# Mutating a minibinder against a Vibrio transcriptional regulator

The target is a helix-turn-helix transcriptional regulator from Vibrio, or possibly one domain of it.

Target sequence: MDQNLASTITESETAHFFGYSSSYFSKLFFRHFGRTFNAYVTHARIRQAKRLLAEQRQSKITHIAYCCGFNDVAYFSKVFKKKTGTTPAAYRQSY

Starting minibinder: SLREEVPRLIPVVKRALGNVDRAKAAGSSERTIDQAESALDRATIALAKVVAALQEEERRERRRRNQ

Predicted complex (target, then binder):
């Protein structure tokens, strides 16, 4: 019984999250992670870019940027350097 | 179809987050924690792409209605 009530609350939060308000999603995410969704996404994108640069040595930098959710390679390179201290190309060279 | 992707991906992100938290709490190896974080990162990126696509589609729908 109690699990059904907790499940109902979770489903209600999930339904609200899924399509009704990006503001509610941002608030819920911040509550659970202590940082904004946008900040968390950026960290996730850069961590994934590091993995792909090490693993996919023959892939174009533009392809890696796209796989990580960037749609502008110049912007990707700027964010990557800001977060890691080096360009994607130079980072890959160190491997 | 995009509106269905958000409710599909949210449980995936929540499960992946839980896996990271459990791995850290258990004192798992750095490799195990990195594998869990990699799965979370991929799910997070996928969700962000869907959310961005939905926002663009809603913008296009607004433009059509204003015509």
């Amino acid at each position: 019984m109690d699990q059904n009530l907790a499940s109902t609350i979770t489903e209600s939060e999930t339904a609200h999250f899924f399509g009704y308000s990006s503001s509610y999603f941002s608030k819920l995410f911040f509550r659970h992670f202590g940082r904004t969704f946008n900040a968390y996404v950026t960290h996730a994108r850069i961590r994934q870019a590091k993995r792909l640069l090490a693993e996919q040595r023959q892939s174009k930098i533009t392809h890696i940027a796209y796989c990580c959710g960037f749609n502008d390679v110049a912007y990707f390179s700027k964010v990557f350097k800001k977060k890691t201290g080096t360009t994607p190309a130079a980072y890959r060279q160190s491997y | 179809s995009l509106r269905e992707e958000v409710p599909r991906l949210i449980p995936v992100v929540k499960r992946a987050l839980g896996n990271v938290d459990r791995a850290k709490a258990a004192g798992s190896s750095e490799r195990t924690i990195d594998q869990a974080e990699s799965a979370l990162d991929r799910a997070t990126i996928a969700l962000a792409k869907v959310v961005a696509a939905l926002q663009e589609e809603e913008r296009r729908e607004r433009r059509r209605r204003n015509q």

Every structure and outcome here is computed rather than measured, with binding predicted from a model's assessment of the interface.

## 1. I45Q

I45Q scores far below the starting design, our initial baseline. On the binder's second helix, I45 nestles against target A44, R45, Q48 and C68. With glutamine there, the model cannot place the binder confidently. A polar amide is probably a poor substitute for a branched hydrocarbon on this patch.

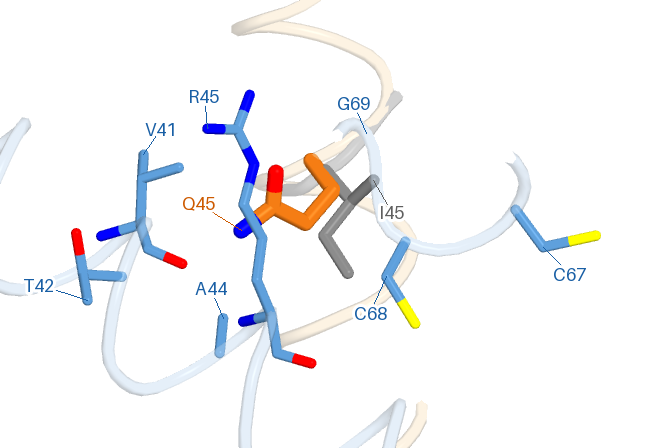
I45Q overlaid on the starting pose near target A44, R45 and C68, with the old side chain gray, the new one orange and target residues blue. Here and below, any dashes link polar atoms that lie close in one sampled model; the text goes by what most predictions agree on, which may be fewer bonds.

## 2. L40V and D41N

With L40V and D41N, predicted affinity decreases sharply. In the baseline's helix 2, L40 leans on target Y40, while D41 forms salt bridges with target R47 and R51. The variant has no reliable pose. Losing the negative charge is a plausible cause, though the shorter valine may contribute.

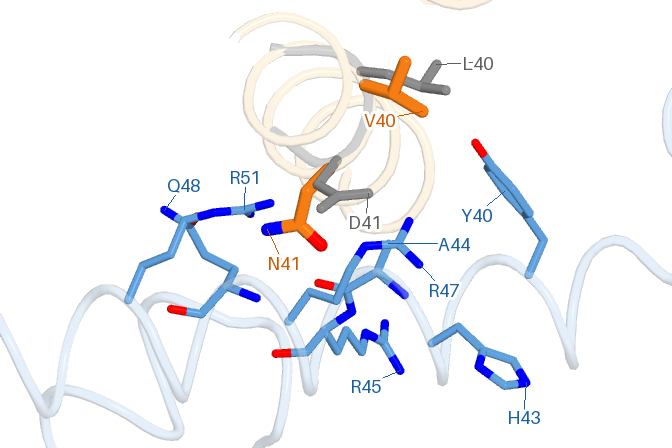
L40V and D41N overlaid on the starting pose, near target Y40, R47 and R51.

## 3. D41S and T44I

Pairing D41S with T44I weakens the modelled interaction. Serine cannot replace the aspartate's salt bridges, and isoleucine adds bulk where binder T44 fits against target Y40, V41 and A44. Either could matter, and the new pose is too uncertain to tell.

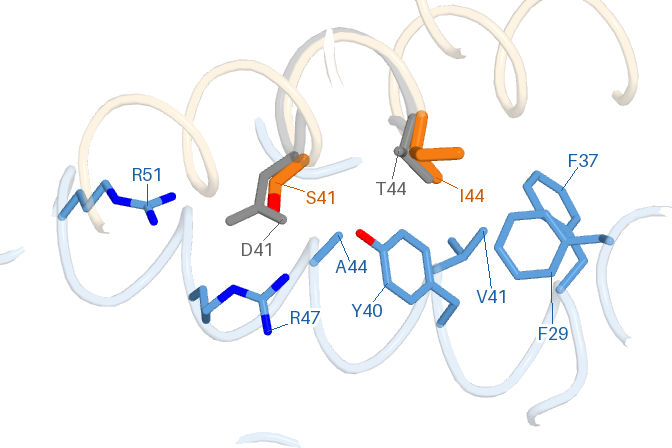
D41S and T44I overlaid on the starting pose, near target Y40, V41, A44, R47 and R51.

## 4. D41E and I45H

The variant carrying D41E and I45H comes out far behind in the prediction. Glutamate keeps the charge facing the target arginines but lengthens its reach, while histidine puts a polar ring in the isoleucine's place. No dependable pose emerges, so keeping an acid is not enough in this combination.

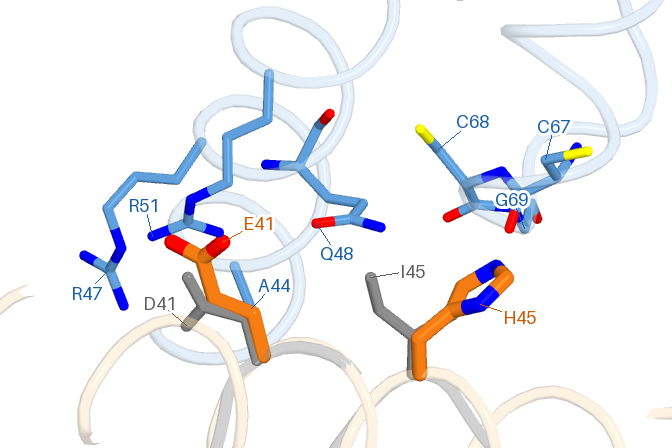
D41E and I45H overlaid on the starting pose, near target R47, Q48, R51 and C68.

## 5. P7F and D41V

P7F with D41V is expected to make a much weaker binder. On helix 1, a large ring replaces the proline touching target F18; on helix 2, valine removes the salt-bridging acid. The binder's placement is again uncertain. Every variant that replaces binder D41 has fallen behind, although always alongside a second mutation.

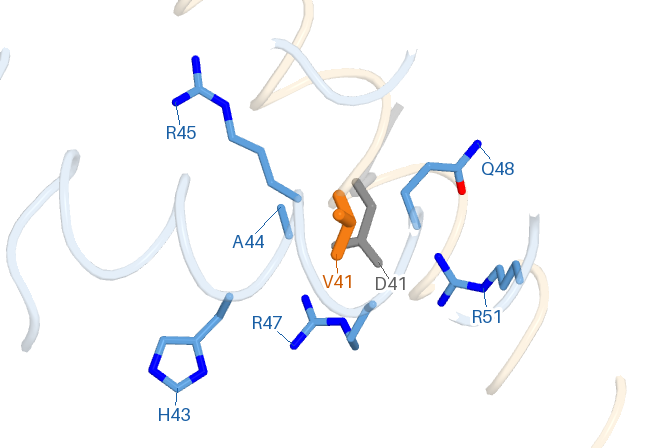
D41V overlaid on the starting pose, near target A44, R47 and R51.

## 6. I10F and K49R

With I10F and K49R, predicted affinity increases sharply. Binder I10, on helix 1, touches target F17 and F18, whereas F10 settles among target F25, L28, F29, H32 and F33, a largely aromatic patch suited to a phenyl ring. On helix 2, K49 only grazes the target, but R49 hydrogen-bonds to the backbone of target Y66 and C67. Either mutation could drive the gain, and both enter the baseline.

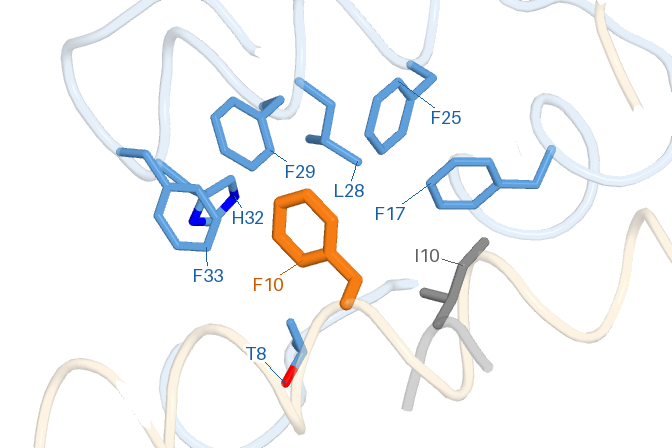
I10F with target F17, F25, L28, F29, H32 and F33.

## 7. V51L and E58K

Together, V51L and E58K score far below the new baseline. Both lie late in helix 2. The larger leucine keeps target F37 but trades F25 for T14. Lysine gives up the glutamate's hydrogen bonds to target S22 and merely brushes target E13. Binder V6 and L47 also lose target F25, suggesting that the disruption spreads.

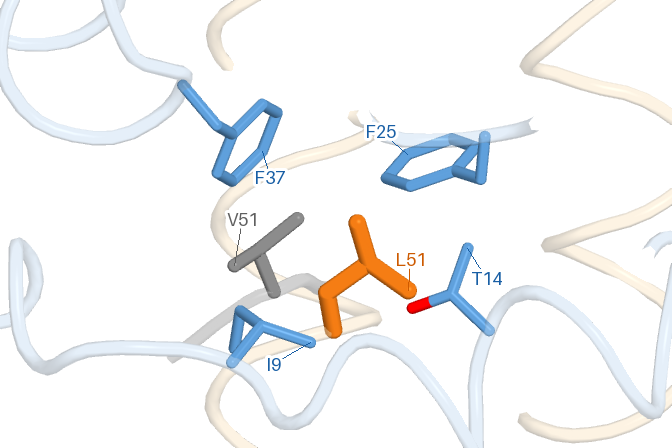
V51L with target T14, F25 and F37.

## 8. V6Y

The modelled interaction gets much weaker with V6Y. This helix 1 position still touches target F25, but binder F10 loses target L28, L47 loses target F25, and E58 loses its hydrogen bond to the target S22 backbone. Although binder L40 gains contact with target Y40, the bulky tyrosine seems to unsettle a fit that valine allows.

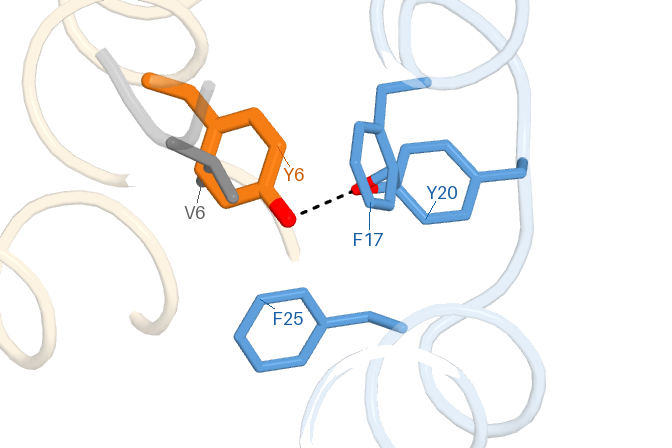
V6Y with target F17, Y20 and F25.

## 9. L54A and Q55D

Combining L54A and Q55D lowers predicted affinity steeply. Alanine loses the leucine's faint contact with target Y20 and S22, and aspartate hardly reaches S22, where glutamine rested. Binder E58 also loses its hydrogen bonds to that serine. The longer original side chains may help keep this end of helix 2 seated.

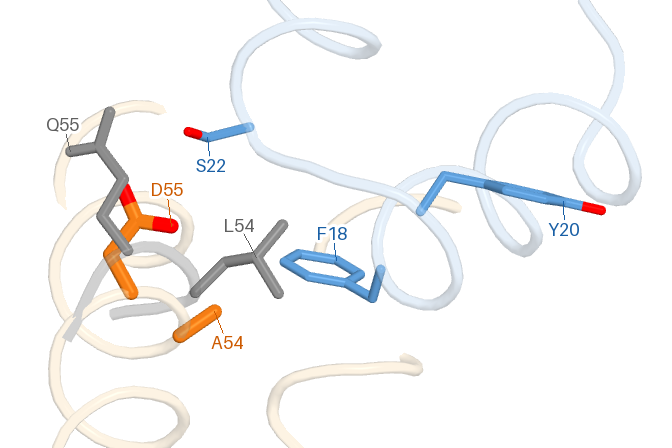
L54A and Q55D with target F18, Y20 and S22.

## 10. L17K

L17K comes out far ahead in the prediction and joins the baseline. At this helix 1 position, leucine and lysine both lie against target F33, so the contacts do not explain the gain. One possibility is that lysine's hydrocarbon stem preserves the packing while its charged tip suits the surrounding water.

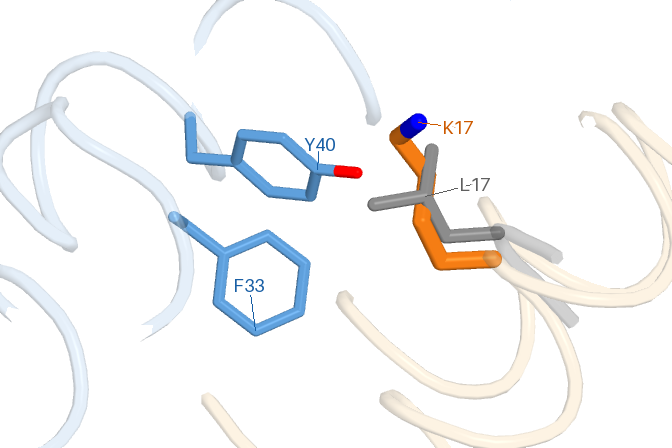
L17K with target F33 and Y40.

## 11. Q55E

Q55E scores about level with the baseline and is not kept. Contact with target S22 becomes marginal, apparently at little cost. A negative charge thus seems tolerable here, hinting that the decline in variant 9 owes more to shortening one or both side chains.

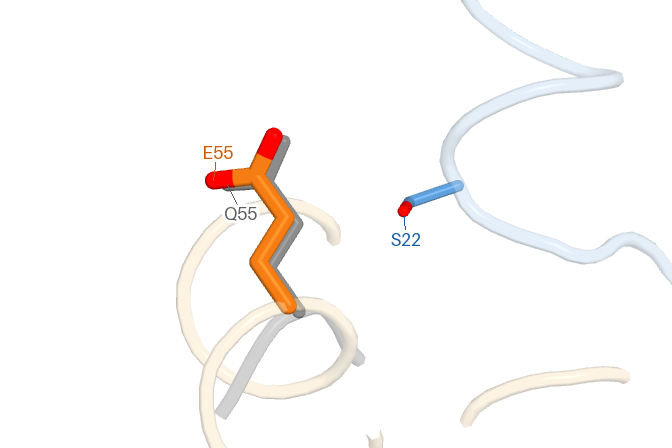
Q55E with target S22.

## 12. I45Q

Applied to the current baseline, I45Q is expected to give a much weaker binder. Isoleucine sits against target R45, Q48 and C68, and glutamine again leaves the model without a trustworthy pose. The same result in two backgrounds suggests that nonpolar packing here is central.

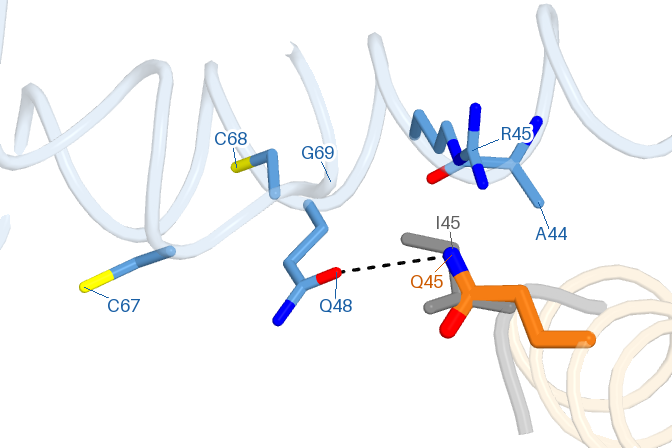
I45Q with target R45, Q48 and C68.

## 13. P7A and A48E

Predicted affinity decreases with P7A and A48E. Alanine retains the proline's contact with target Y20. On helix 2, E48 keeps target F37 and V41 and adds a salt bridge to target R45. Some packing appears elsewhere, but binder I45 loses target Q48 and C68, and S38 loses target R51. The new salt bridge may not repay those losses.

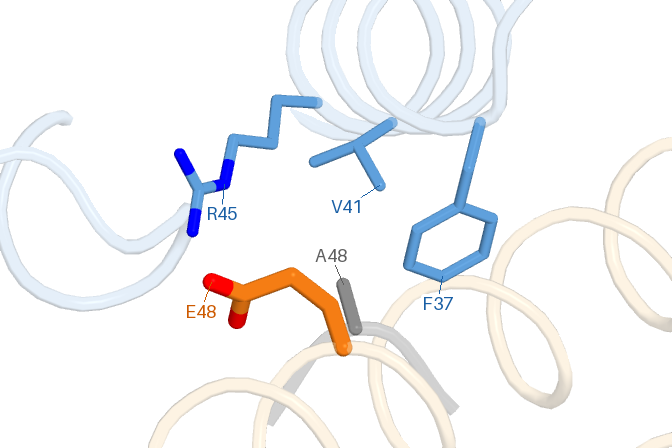
A48E with target F37, V41 and R45.

## 14. R42N

R42N scores far below the baseline. Both side chains only skim target Q48 from helix 2, so direct contacts explain little. Binder K14, K17 and E37 gain contacts, while S38 loses target R51 and R49 loses its hydrogen bond to target C67. Asparagine favors helices less than arginine does, which might account for an indirect effect.

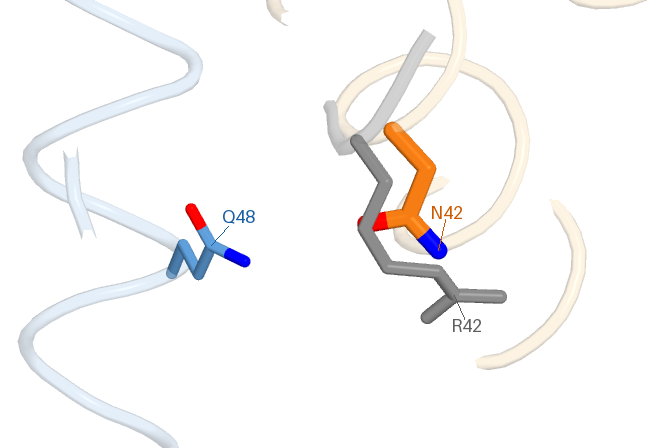
R42N with target Q48.

## 15. L47F

The modelled interaction gets weaker with L47F. Leucine, on helix 2, meets target F25 and F37; phenylalanine keeps F37 but exchanges F25 for T14 and F18. The binder shifts, making new contacts while its V6 and P7 leave target Y20. The ring is probably too large for the earlier arrangement.

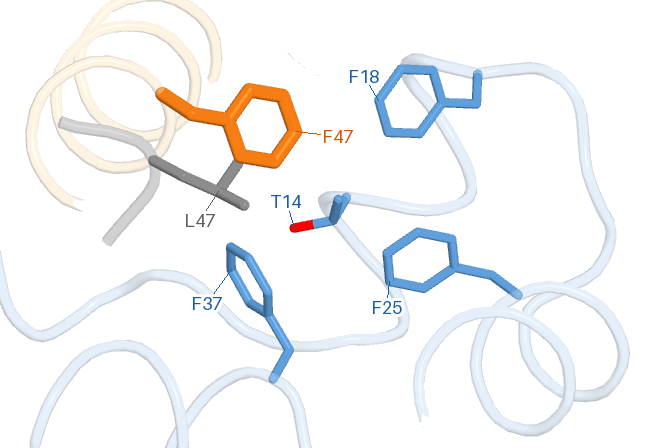
L47F with target T14, F18, F25 and F37.

## 16. K14I and L40D

The variant carrying K14I and L40D scores above the baseline, and both mutations are kept. On helix 1, isoleucine preserves the lysine's contacts with target H32 and F33 using a wholly nonpolar side chain. On helix 2, D40 hydrogen-bonds to target Y40, which leucine scarcely reached, and E37 gains a salt bridge to target R47. The two mutations' contributions cannot be separated.

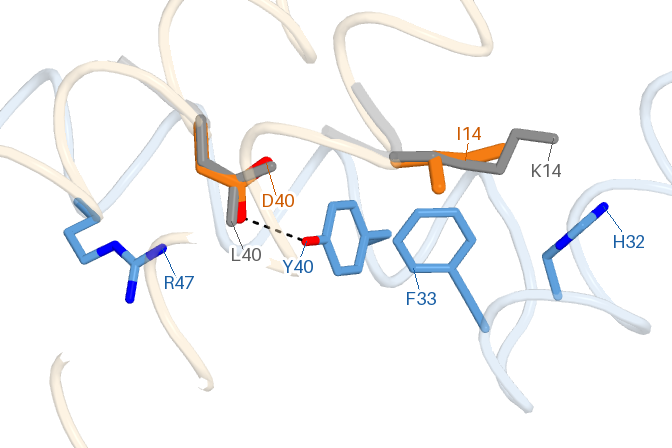
K14I and L40D with target H32, F33, Y40 and R47.

## What this target wants from a binder

The best design carries I10F, K14I, L17K, L40D and K49R. It scores far above the start, and its interface is predicted with confidence.

Final sequence: SLREEVPRLFPVVIRAKGNVDRAKAAGSSERTIDQAESADDRATIALARVVAALQEEERRERRRRNQ

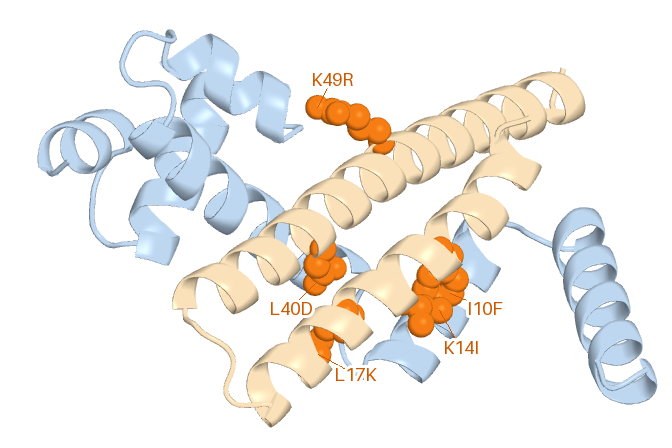
The final complex, with the target pale blue, the binder pale orange and side chains that differ from the start shown as orange spheres.

On binder helix 1, the predictions favor a compact valine at 6 and lysine over leucine at 17. They also favor phenylalanine at 10 and isoleucine at 14 against the target's aromatic patch around H32 and F33, though each arrives with a partner mutation.

On helix 2, the clearest preference is for nonpolar I45, with leucine preferred to phenylalanine at 47. Paired mutations support a polar framework around that packing: binder D41 facing target R47 and R51, D40 bonding to target Y40, R49 reaching the backbone of target Y66 and C67, and E58 holding target S22.

The predictions disfavor polar replacements at binder position 45, large rings at 6 or 47, asparagine at 42, and shortening 54 and 55 together. Several variants gain contacts yet fall behind, so weigh each new contact against what the rest of the interface loses.